# Shaping an antibody interface for cyanobacterial Hfq

The target is host factor-I protein Hfq from Cyanobacteriota, a member of the Sm-like protein family.

Target sequence: MAIEMDTSLPSIRFLQQYVKEHTPLELQTTTGDRLIGRIAWQDPIYFCLLDDEGHQYLVNRQLVVYVKPVTAPNEG

Starting antibody Fv: VH: QITLKESGPTLVKPTQTLTLTCSFSGFSLDTRKVGVGWIRQPPGKALEWLALIRRNGRESHTTSLKTRLTISKDTSKNQVVLTMTNMDPVDTATYYCARYDKGYSGIYFSADIWGQGTTVTVSS VL: ELVLTQPPSVSAAPGQKVTISCSGSSSSMRYAFISWYQQLPGTAPKLLIYDNNQRPSGIPDRFSGSKSGTSATLGITGLQTGDEADYYCGTTDPATFSYVFGGGTELTVL

Here is the predicted structure of the unmutated complex.
């Protein structure tokens, strides 16, 4: 049986919109790494994060603390 | 002080290849934060972005001219070179090089320092 | 591909406030970081605003930037005759990591 993403979840719908819109994201891993890029694709287990230098990171969804759009410093 | 200066021919015949060199000082193309690239402006017209190159050699090009443009770097000389093939009179413009900086975002560039520009005329 | 649209021209009297809009063709504009450039007649462009609302050193605070939704705005208060120039917005298209400029806006100070 294949694992499927539950598209009734608001979090999954936001992530799908981010992929569709090529939204640049800040993502923090449980290991403390802060990654900047856009999600090129995703599946139930991984994000593929693409940065502007062409690096691709397969990030395990379960090891992510937060995902947010990159925001301007005017919020500070 | 950070400076960039464009050099190359000012007159090119149709079908010839244009080669422009951007020589810069006051910074090196050695961090992921910066890039160096090219913009042109035909007389009386808007700015048109052409290409940029990053420290790791990763390039971006405007889609409409992708097959005619090559951009390269020589990090030891602090130079970036633009080559544009099959020049046509419509390519007559002022060509600028600029430093691009990603600032806070880590993704979105701004062209923070510009060269003075060089005018290239394409005619028979 | 992302296209940035600006009005071709704007005008106002000295001392007044003027705004210049920059509208993106894609919803990706919602999270974009926009730069603004000033090009005085016969000169190279100069960075005026970066990261939507940040001023480089030497840019007076009467120049401001803001962004809402898919539209960005450059504001100039206390308009001076020396502000007559072309103004361009620009940003990175996150789909391709290429750059794009708006079509430019000619500011006339009457």
């Amino acid at each position: 049986m294949a694992i499927e993403m539950d598209t009734s979840l608001p979090s999954i719908r936001f992530l799908q919109q981010y992929v569709k819109e090529h939204t640049p994201l800040e993502l923090q891993t449980t290991t403390g790494d802060r990654l900047i890029g856009r999600i090129a694709w995703q599946d139930p287990i991984y994000f593929c994060l693409l940065d502007d230098e062409g690096h691709q990171y397969l990030v395990n969804r379960q090891l992510v603390v937060y995902v947010k759009p990159v925001t301007a410093p005017n919020e500070g | 002080q950070i400076t960039l200066k464009e050099s190359g021919p000012t007159l090119v015949k149709p079908t010839q290849t244009l080669t422009l060199t951007c020589s810069f000082s006051g910074f090196s193309l050695d961090t992921r934060k910066v890039g160096v690239g090219w913009i042109r402006q035909p007389p009386g017209k808007a700015l048109e972005w052409l290409a940029l190159i990053r420290r790791n050699g990763r390039e971006s090009h405007t889609t409409s001219l992708k097959t005619r443009l090559t951009i390269s770097k020589d990090t030891s000389k602090n130079q970036v070179v633009l080559t544009m093939t099959n020049m046509d009179p419509v390519d007559t413009a002022t060509y600028y090089c600029a430093r691009y900086d990603k600032g806070y975002s880590g993704i979105y560039f701004s062209a923070d320092i510009w060269g003075q520009g060089t005018t290239v005329t394409v005619s028979s | 591909e992302l296209v940035l649209t600006q009005p071709p021209s704007v005008s106002a009297a000295p001392g007044q406030k003027v705004t210049i809009s920059c509208s993106g063709s894609s919803s990706s504009m919602r999270y974009a970081f926009i730069s603004w450039y000033q090009q005085l007649p016969g000169t190279a462009p100069k960075l005026l605003i970066y990261d939507n609302n940040q001023r480089p050193s030497g840019i007076p605070d009467r120049f401001s930037g803001s962004k809402s939704g898919t539209s960005a705005t450059l504001g100039i208060t206390g308009l001076q005759t020396g502000d007559e120039a072309d103004y361009y917005c620009g940003t990175t298209d996150p789909a391709t990591f290429s750059y794009v400029f708006g079509g430019g806006t000619e500011l006339t100070v009457l």

The site combines an acidic patch (D51, D52, E53), a stretch from E21 to P24, a strand bearing I36 and R38, and a largely nonpolar segment from P69 to P73. Target residues have no prefix, while H: and L: mark the binder's heavy and light chains, each numbered sequentially.

Every structure and binding outcome here comes from computation rather than measurement. Each step is compared with the reference, the best design so far.

## 1. H:R55→A, H:N56→D, L:S27→G

After these substitutions, the binder is predicted to show a large loss in affinity. In the reference, H:R55 forms a salt bridge with E53, H:N56 hydrogen-bonds to its backbone, and L:S27 hydrogen-bonds to E21. The variant cannot be placed reliably. Removing positive charge and adding negative charge beside E53 is a plausible cause, though no substitution is isolated.

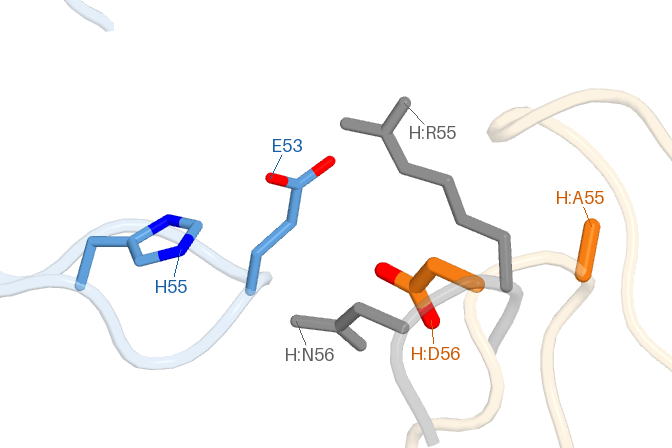
H:N56→D and H:R55→A beside target E53 and H55, with old side chains gray, new ones orange and target residues blue. Throughout, dashed lines are the polar contacts of just the one model drawn; the text counts only contacts that most of the models share.

## 2. L:F97→W

L:F97→W sends predicted binding up. The CDR-L3 phenylalanine lies against R38, L50, D51 and D52. Tryptophan gives up L50 but hydrogen-bonds to the D51 backbone, while H:K102 stops packing against D52. The gain probably comes from the indole, which offers an NH donor as well as an aromatic face. This becomes the reference.

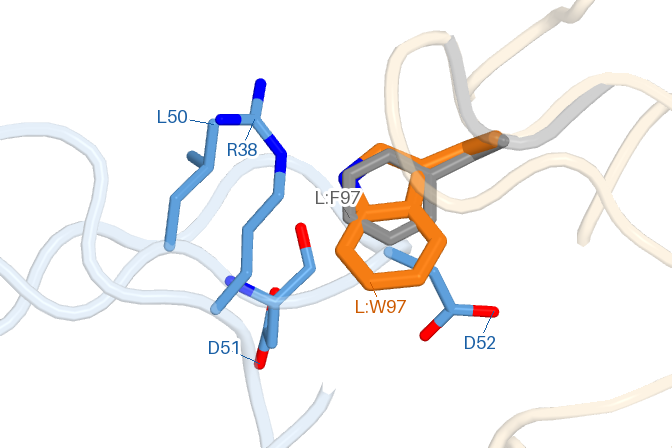
L:F97→W with target R38, L50, D51 and D52.

## 3. H:R55→H

Following H:R55→H, the binder is expected to bind about as tightly as the reference, which stays. The CDR-H2 salt bridge to E53 dwindles to a glancing contact, and H:N56 no longer rests against E53. This particular bridge therefore seems dispensable.

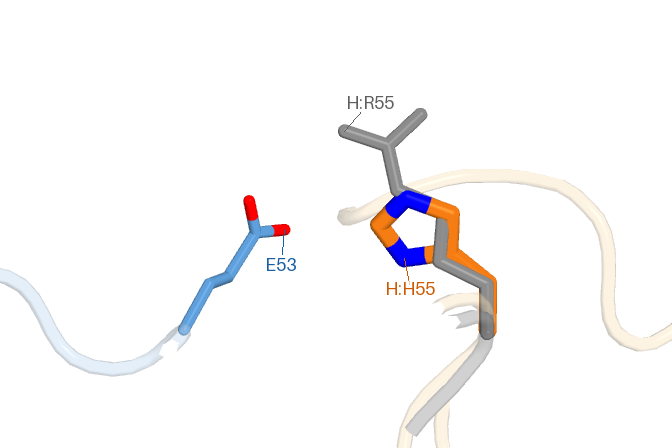
H:R55→H beside target E53.

## 4. H:I107→F

H:I107→F is predicted to be detrimental to binding. In CDR-H3, isoleucine touches P24 and I36, whereas phenylalanine spreads over P24, G37, R38, D51 and D52. H:N56 gains a hydrogen bond to E53, but H:R54 loses its D52 salt bridge and its packing against D52 and E53. The ring may cost its neighbour more than it contributes itself.

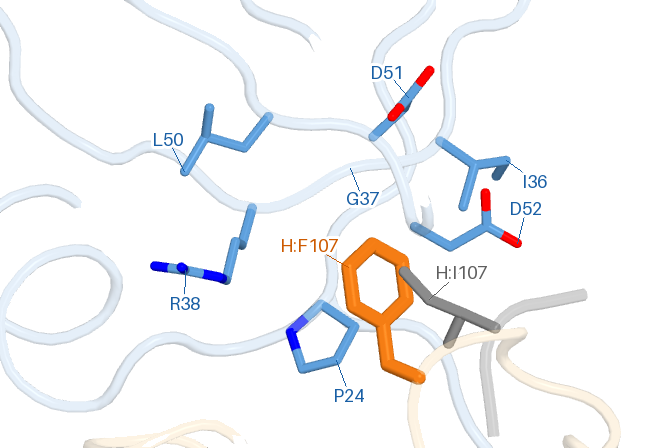
H:I107→F among target P24, I36, G37, R38, D51 and D52.

## 5. H:R55→S, H:Y108→N, L:R30→S

What these substitutions produce is much weaker predicted binding, with no dependable model of the complex. In the reference, H:R55 pairs with E53, H:Y108 covers P24, and L:R30 only grazes Q17. Shedding positive charge and aromatic surface together may be too much, but their shares cannot be separated.

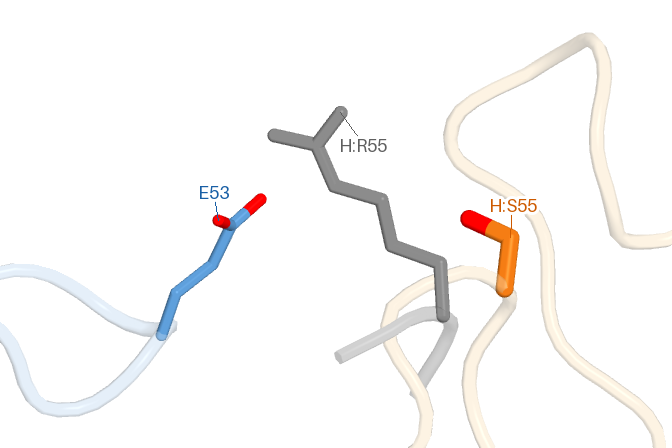
H:R55→S beside target E53.

## 6. L:P94→T

From L:P94→T, no effect on affinity is expected, and the reference stays. Threonine trades proline's packing against P24 for a hydrogen bond to the H22 backbone, while the main-chain bond to R38 persists. The exchange appears even.

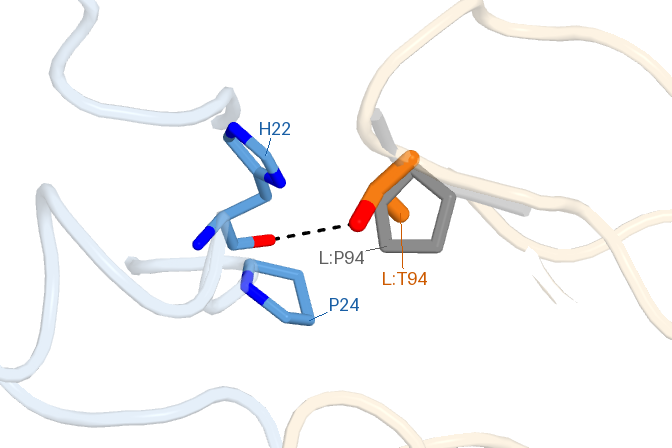
L:P94→T with target H22 and P24.

## 7. H:R55→H, H:R58→H, L:P94→T

After these substitutions, the binder shows a predicted gain in affinity and becomes the reference. H:H55 packs against E53 instead of forming a salt bridge, H:H58 keeps arginine's contacts with E53 and G54, and L:T94 again bonds to the H22 backbone. L:Y31 reaches P24 and L:W97 reaches G37, while H:N56 and L:S27 lose some packing.

H:R55→H and L:P94→T are each neutral alone, so the gain may reflect either H:R58→H or the combination.

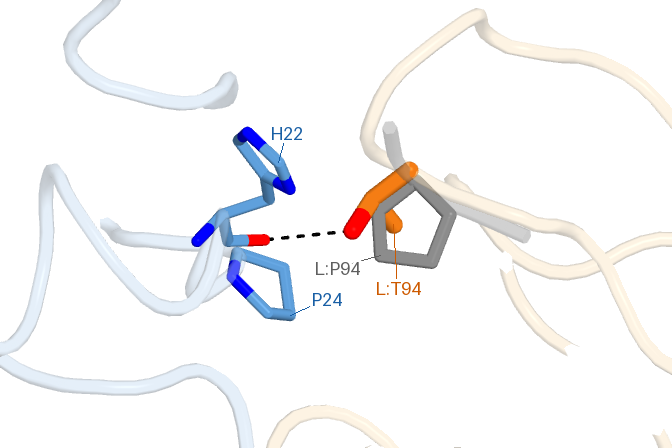
L:P94→T in the combined variant, with target H22 and P24.

## 8. L:Q54→K

L:Q54→K leaves predicted binding flat and is not kept. This CDR-L2 glutamine has no lasting target contact, and lysine only brushes N74, so the added charge apparently finds no partner.

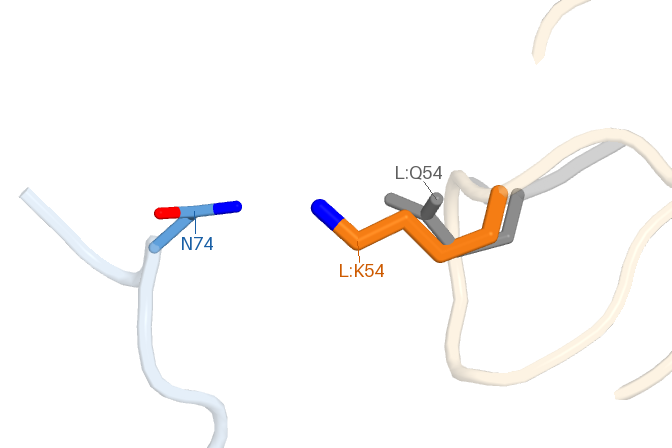
L:Q54→K near target N74.

## 9. H:Y104→W, L:Y31→D, L:F33→V

Following these substitutions, the binder is expected to bind less tightly. H:W104 extends tyrosine's contact with A72 and P73 to V70 and T71. However, L:D31 keeps P24 while losing T23 and P69, and L:V33 loses T71 and A72. E53 also loses H:R32, though it gains a hydrogen bond from H:H55. The larger heavy-chain ring seemingly cannot make up for the missing CDR-L1 aromatics.

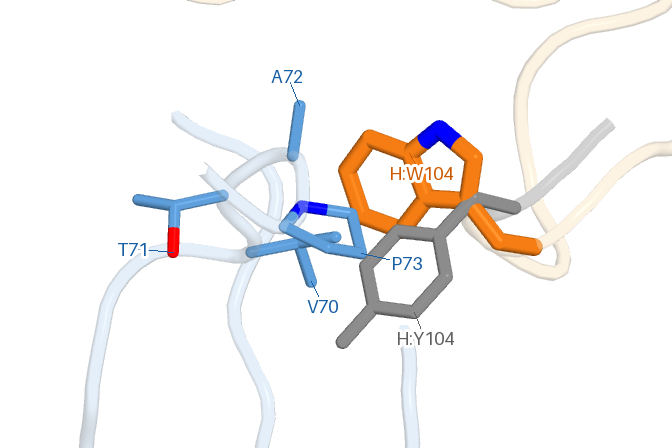
H:Y104→W along target V70, T71, A72 and P73.

## 10. H:F109→R

H:F109→R is predicted to be beneficial for binding and is carried forward. The CDR-H3 phenylalanine only skims D52, and arginine makes no persistent contact. L:N52 gains a hydrogen bond to E75, while H:Y104, H:I107 and H:Y108 lose packing against P73, I36 and P24, respectively. These contacts do not explain the gain, although longer-range attraction to the acidic patch might.

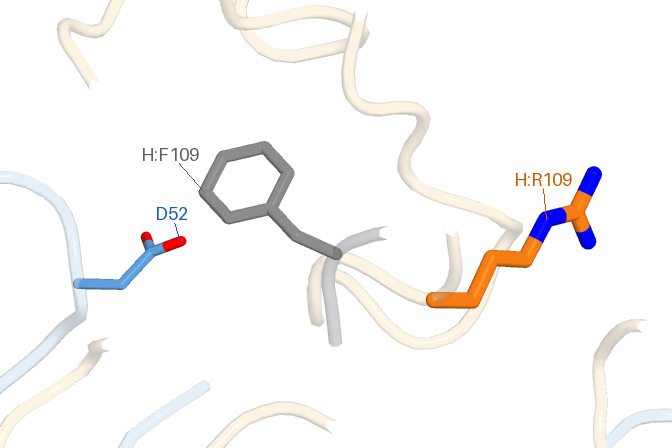
H:F109→R near target D52.

## 11. H:S60→L

What H:S60→L produces is weaker computed binding. Neither side chain holds a target contact from this CDR-H2 position. H:I107 gains V70 and H:R32 loses packing against E53, which leaves the cause unclear.

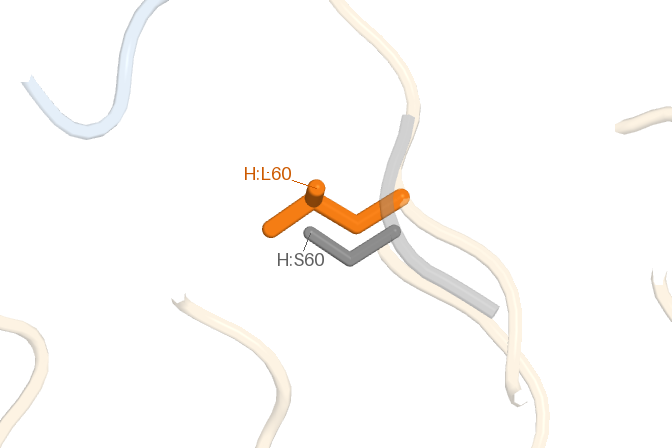
H:S60→L, with no target residue close enough to draw.

## 12. L:Q54→K

On the present reference, L:Q54→K has no expected effect on affinity and is not kept. Unlike glutamine, lysine hydrogen-bonds to the P73 backbone, but L:N52 loses its bond to E75. The changes may cancel.

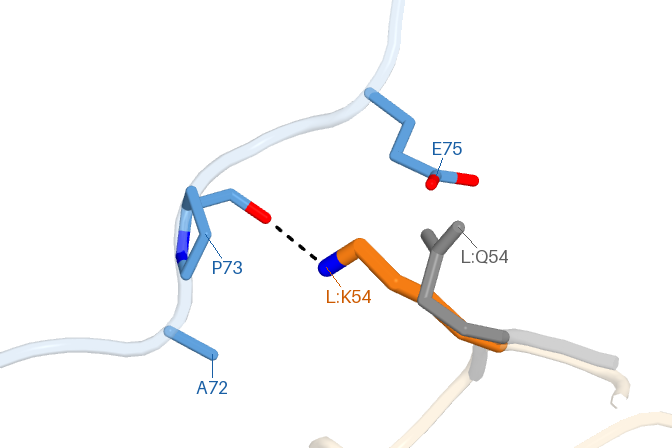
L:Q54→K with target A72, P73 and E75.

## 13. H:I107→M

After H:I107→M, predicted affinity is on a par with the reference, which stays. Methionine rests on P24 as isoleucine does, and H:Y104 regains P73. A flexible hydrophobic chain seems to serve as well as a branched one.

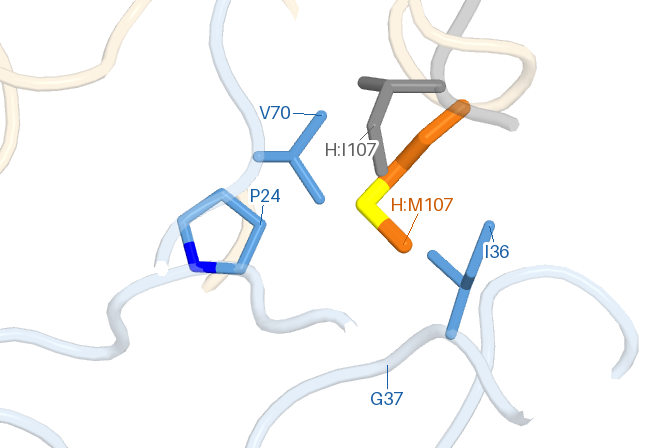
H:I107→M with target P24, I36, G37 and V70.

## 14. H:R54→K, L:T94→Q, L:A95→H

These substitutions send predicted binding far down, and no reliable pose emerges. In the reference, H:R54 holds D52 through both side chain and backbone. L:T94 and L:A95 sit against H22 and bond to R38 through their own backbones. Lysine may not reproduce arginine's hydrogen-bond geometry, and larger CDR-L3 residues may disrupt a close fit, but neither idea is tested alone.

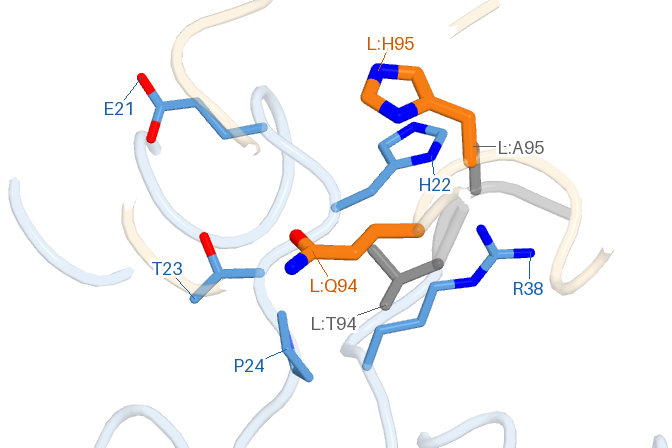
L:T94→Q and L:A95→H with target E21, H22, T23, P24 and R38.

## 15. H:K102→N

Following H:K102→N, the binder is predicted to bind less tightly. The CDR-H3 lysine forms salt bridges with D52 and E53, while the shorter, neutral asparagine engages neither. H:R54 also loses its D52 bridge, and L:N52 its bond to E75. Renewed packing by H:I107 and H:Y108 does not compensate, suggesting that charge and reach matter here.

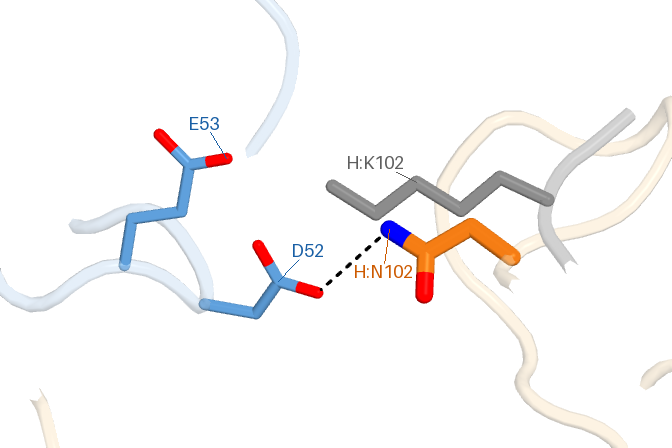
H:K102→N beside target D52 and E53.

## 16. H:I107→Y

H:I107→Y is predicted to be neutral for binding, and the reference stays. Tyrosine keeps P24 and adds D52, H:Y108 also engages D52, and H:Y104 regains P73. Extra contacts thus need not help. Unlike in step 4, which uses an earlier reference, H:R54 keeps its contacts, which may be why this ring is tolerated.

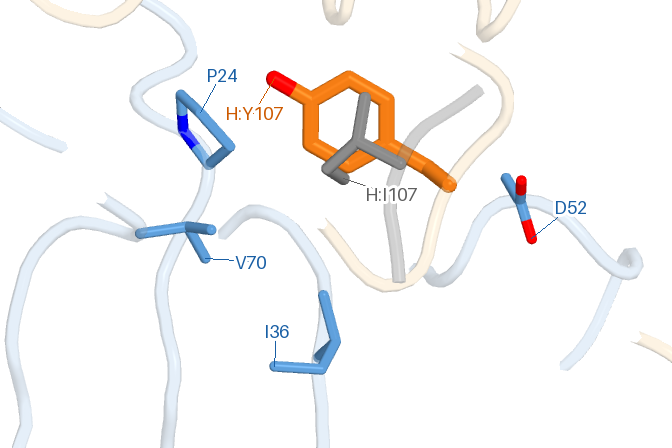
H:I107→Y with target P24, I36, D52 and V70.

## 17. H:R32→H, L:R30→H, L:Y31→L

What these substitutions produce is much weaker modelled binding. The salt bridges from H:R32 to E53 and from L:R30 to E21 disappear, consistent with histidine being shorter and mostly uncharged. Leucine loses the hold of L:Y31 on T23, P24 and P69. Together these losses probably outweigh the packing regained by H:Y104 and H:I107.

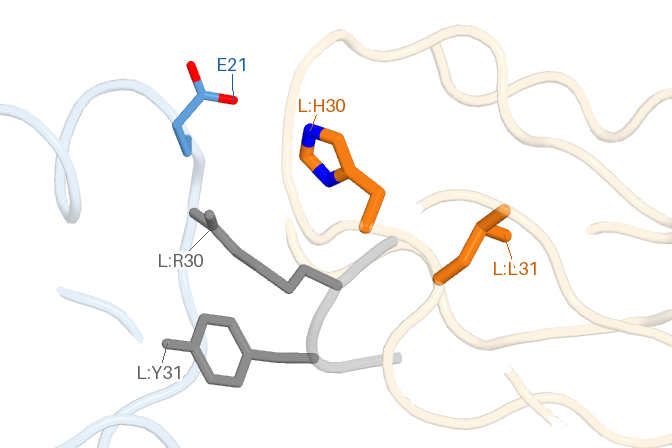
L:Y31→L and L:R30→H near target E21, with the old binder laid onto the new pose.

## 18. L:S28→K

From L:S28→K, no effect on affinity is expected, and it is not kept. The CDR-L1 serine hardly reaches E21, whereas lysine lies against E21 and H22 and hydrogen-bonds to H22. L:W97 also gains L50. However, H:R32 and L:R30 lose their salt bridges, plausibly offsetting these gains.

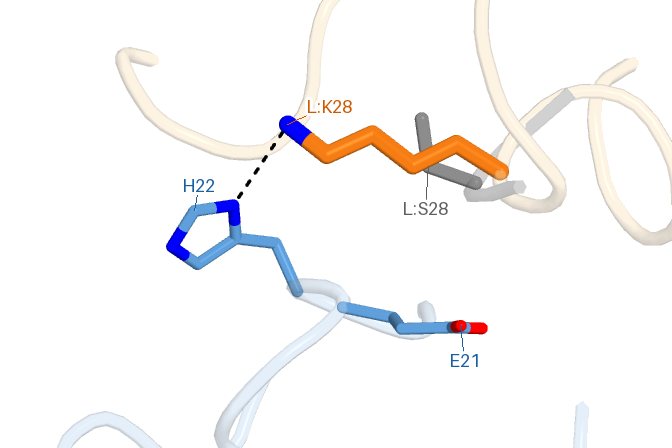
L:S28→K with target E21 and H22.

## The resulting design

The best design is the reference from step 10, carrying H:R55→H, H:R58→H, H:F109→R, L:P94→T and L:F97→W. Its predicted binding is far better than that of the start, and its interface is modelled with moderate confidence.

Final sequence: VH: QITLKESGPTLVKPTQTLTLTCSFSGFSLDTRKVGVGWIRQPPGKALEWLALIRHNGHESHTTSLKTRLTISKDTSKNQVVLTMTNMDPVDTATYYCARYDKGYSGIYRSADIWGQGTTVTVSS VL: ELVLTQPPSVSAAPGQKVTISCSGSSSSMRYAFISWYQQLPGTAPKLLIYDNNQRPSGIPDRFSGSKSGTSATLGITGLQTGDEADYYCGTTDTATWSYVFGGGTELTVL

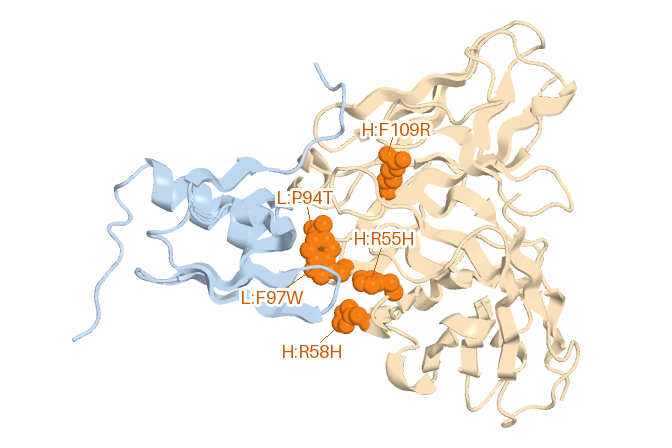
The final complex, with the target pale blue, the binder pale orange and side chains that differ from the start as orange spheres.

## What Hfq wants from a binder

The predictions favor long, positive side chains at D52 and E53. The clearest case is H:K102, while the evidence for H:R54 and H:R32 is less direct. Not every neighbour needs a charge, since histidine serves at H:55 and H:58. Arginine is also preferred to phenylalanine at H:109, despite lacking a steady contact.

In CDR-L3, they favor tryptophan at L:97, which can both pack and bond to the D51 backbone. Compact residues at L:94 and L:95 appear to suit the close approach to H22 and R38. The aromatics L:Y31 and L:F33 seem worth keeping over T23, P24 and P69 to A72, while H:107 accepts isoleucine, methionine or tyrosine against P24.

The predictions argue against asparagine at H:102, phenylalanine at H:107, leucine at H:60, and stripping several charged or aromatic contacts at once. A new contact should always be weighed against those its neighbours lose.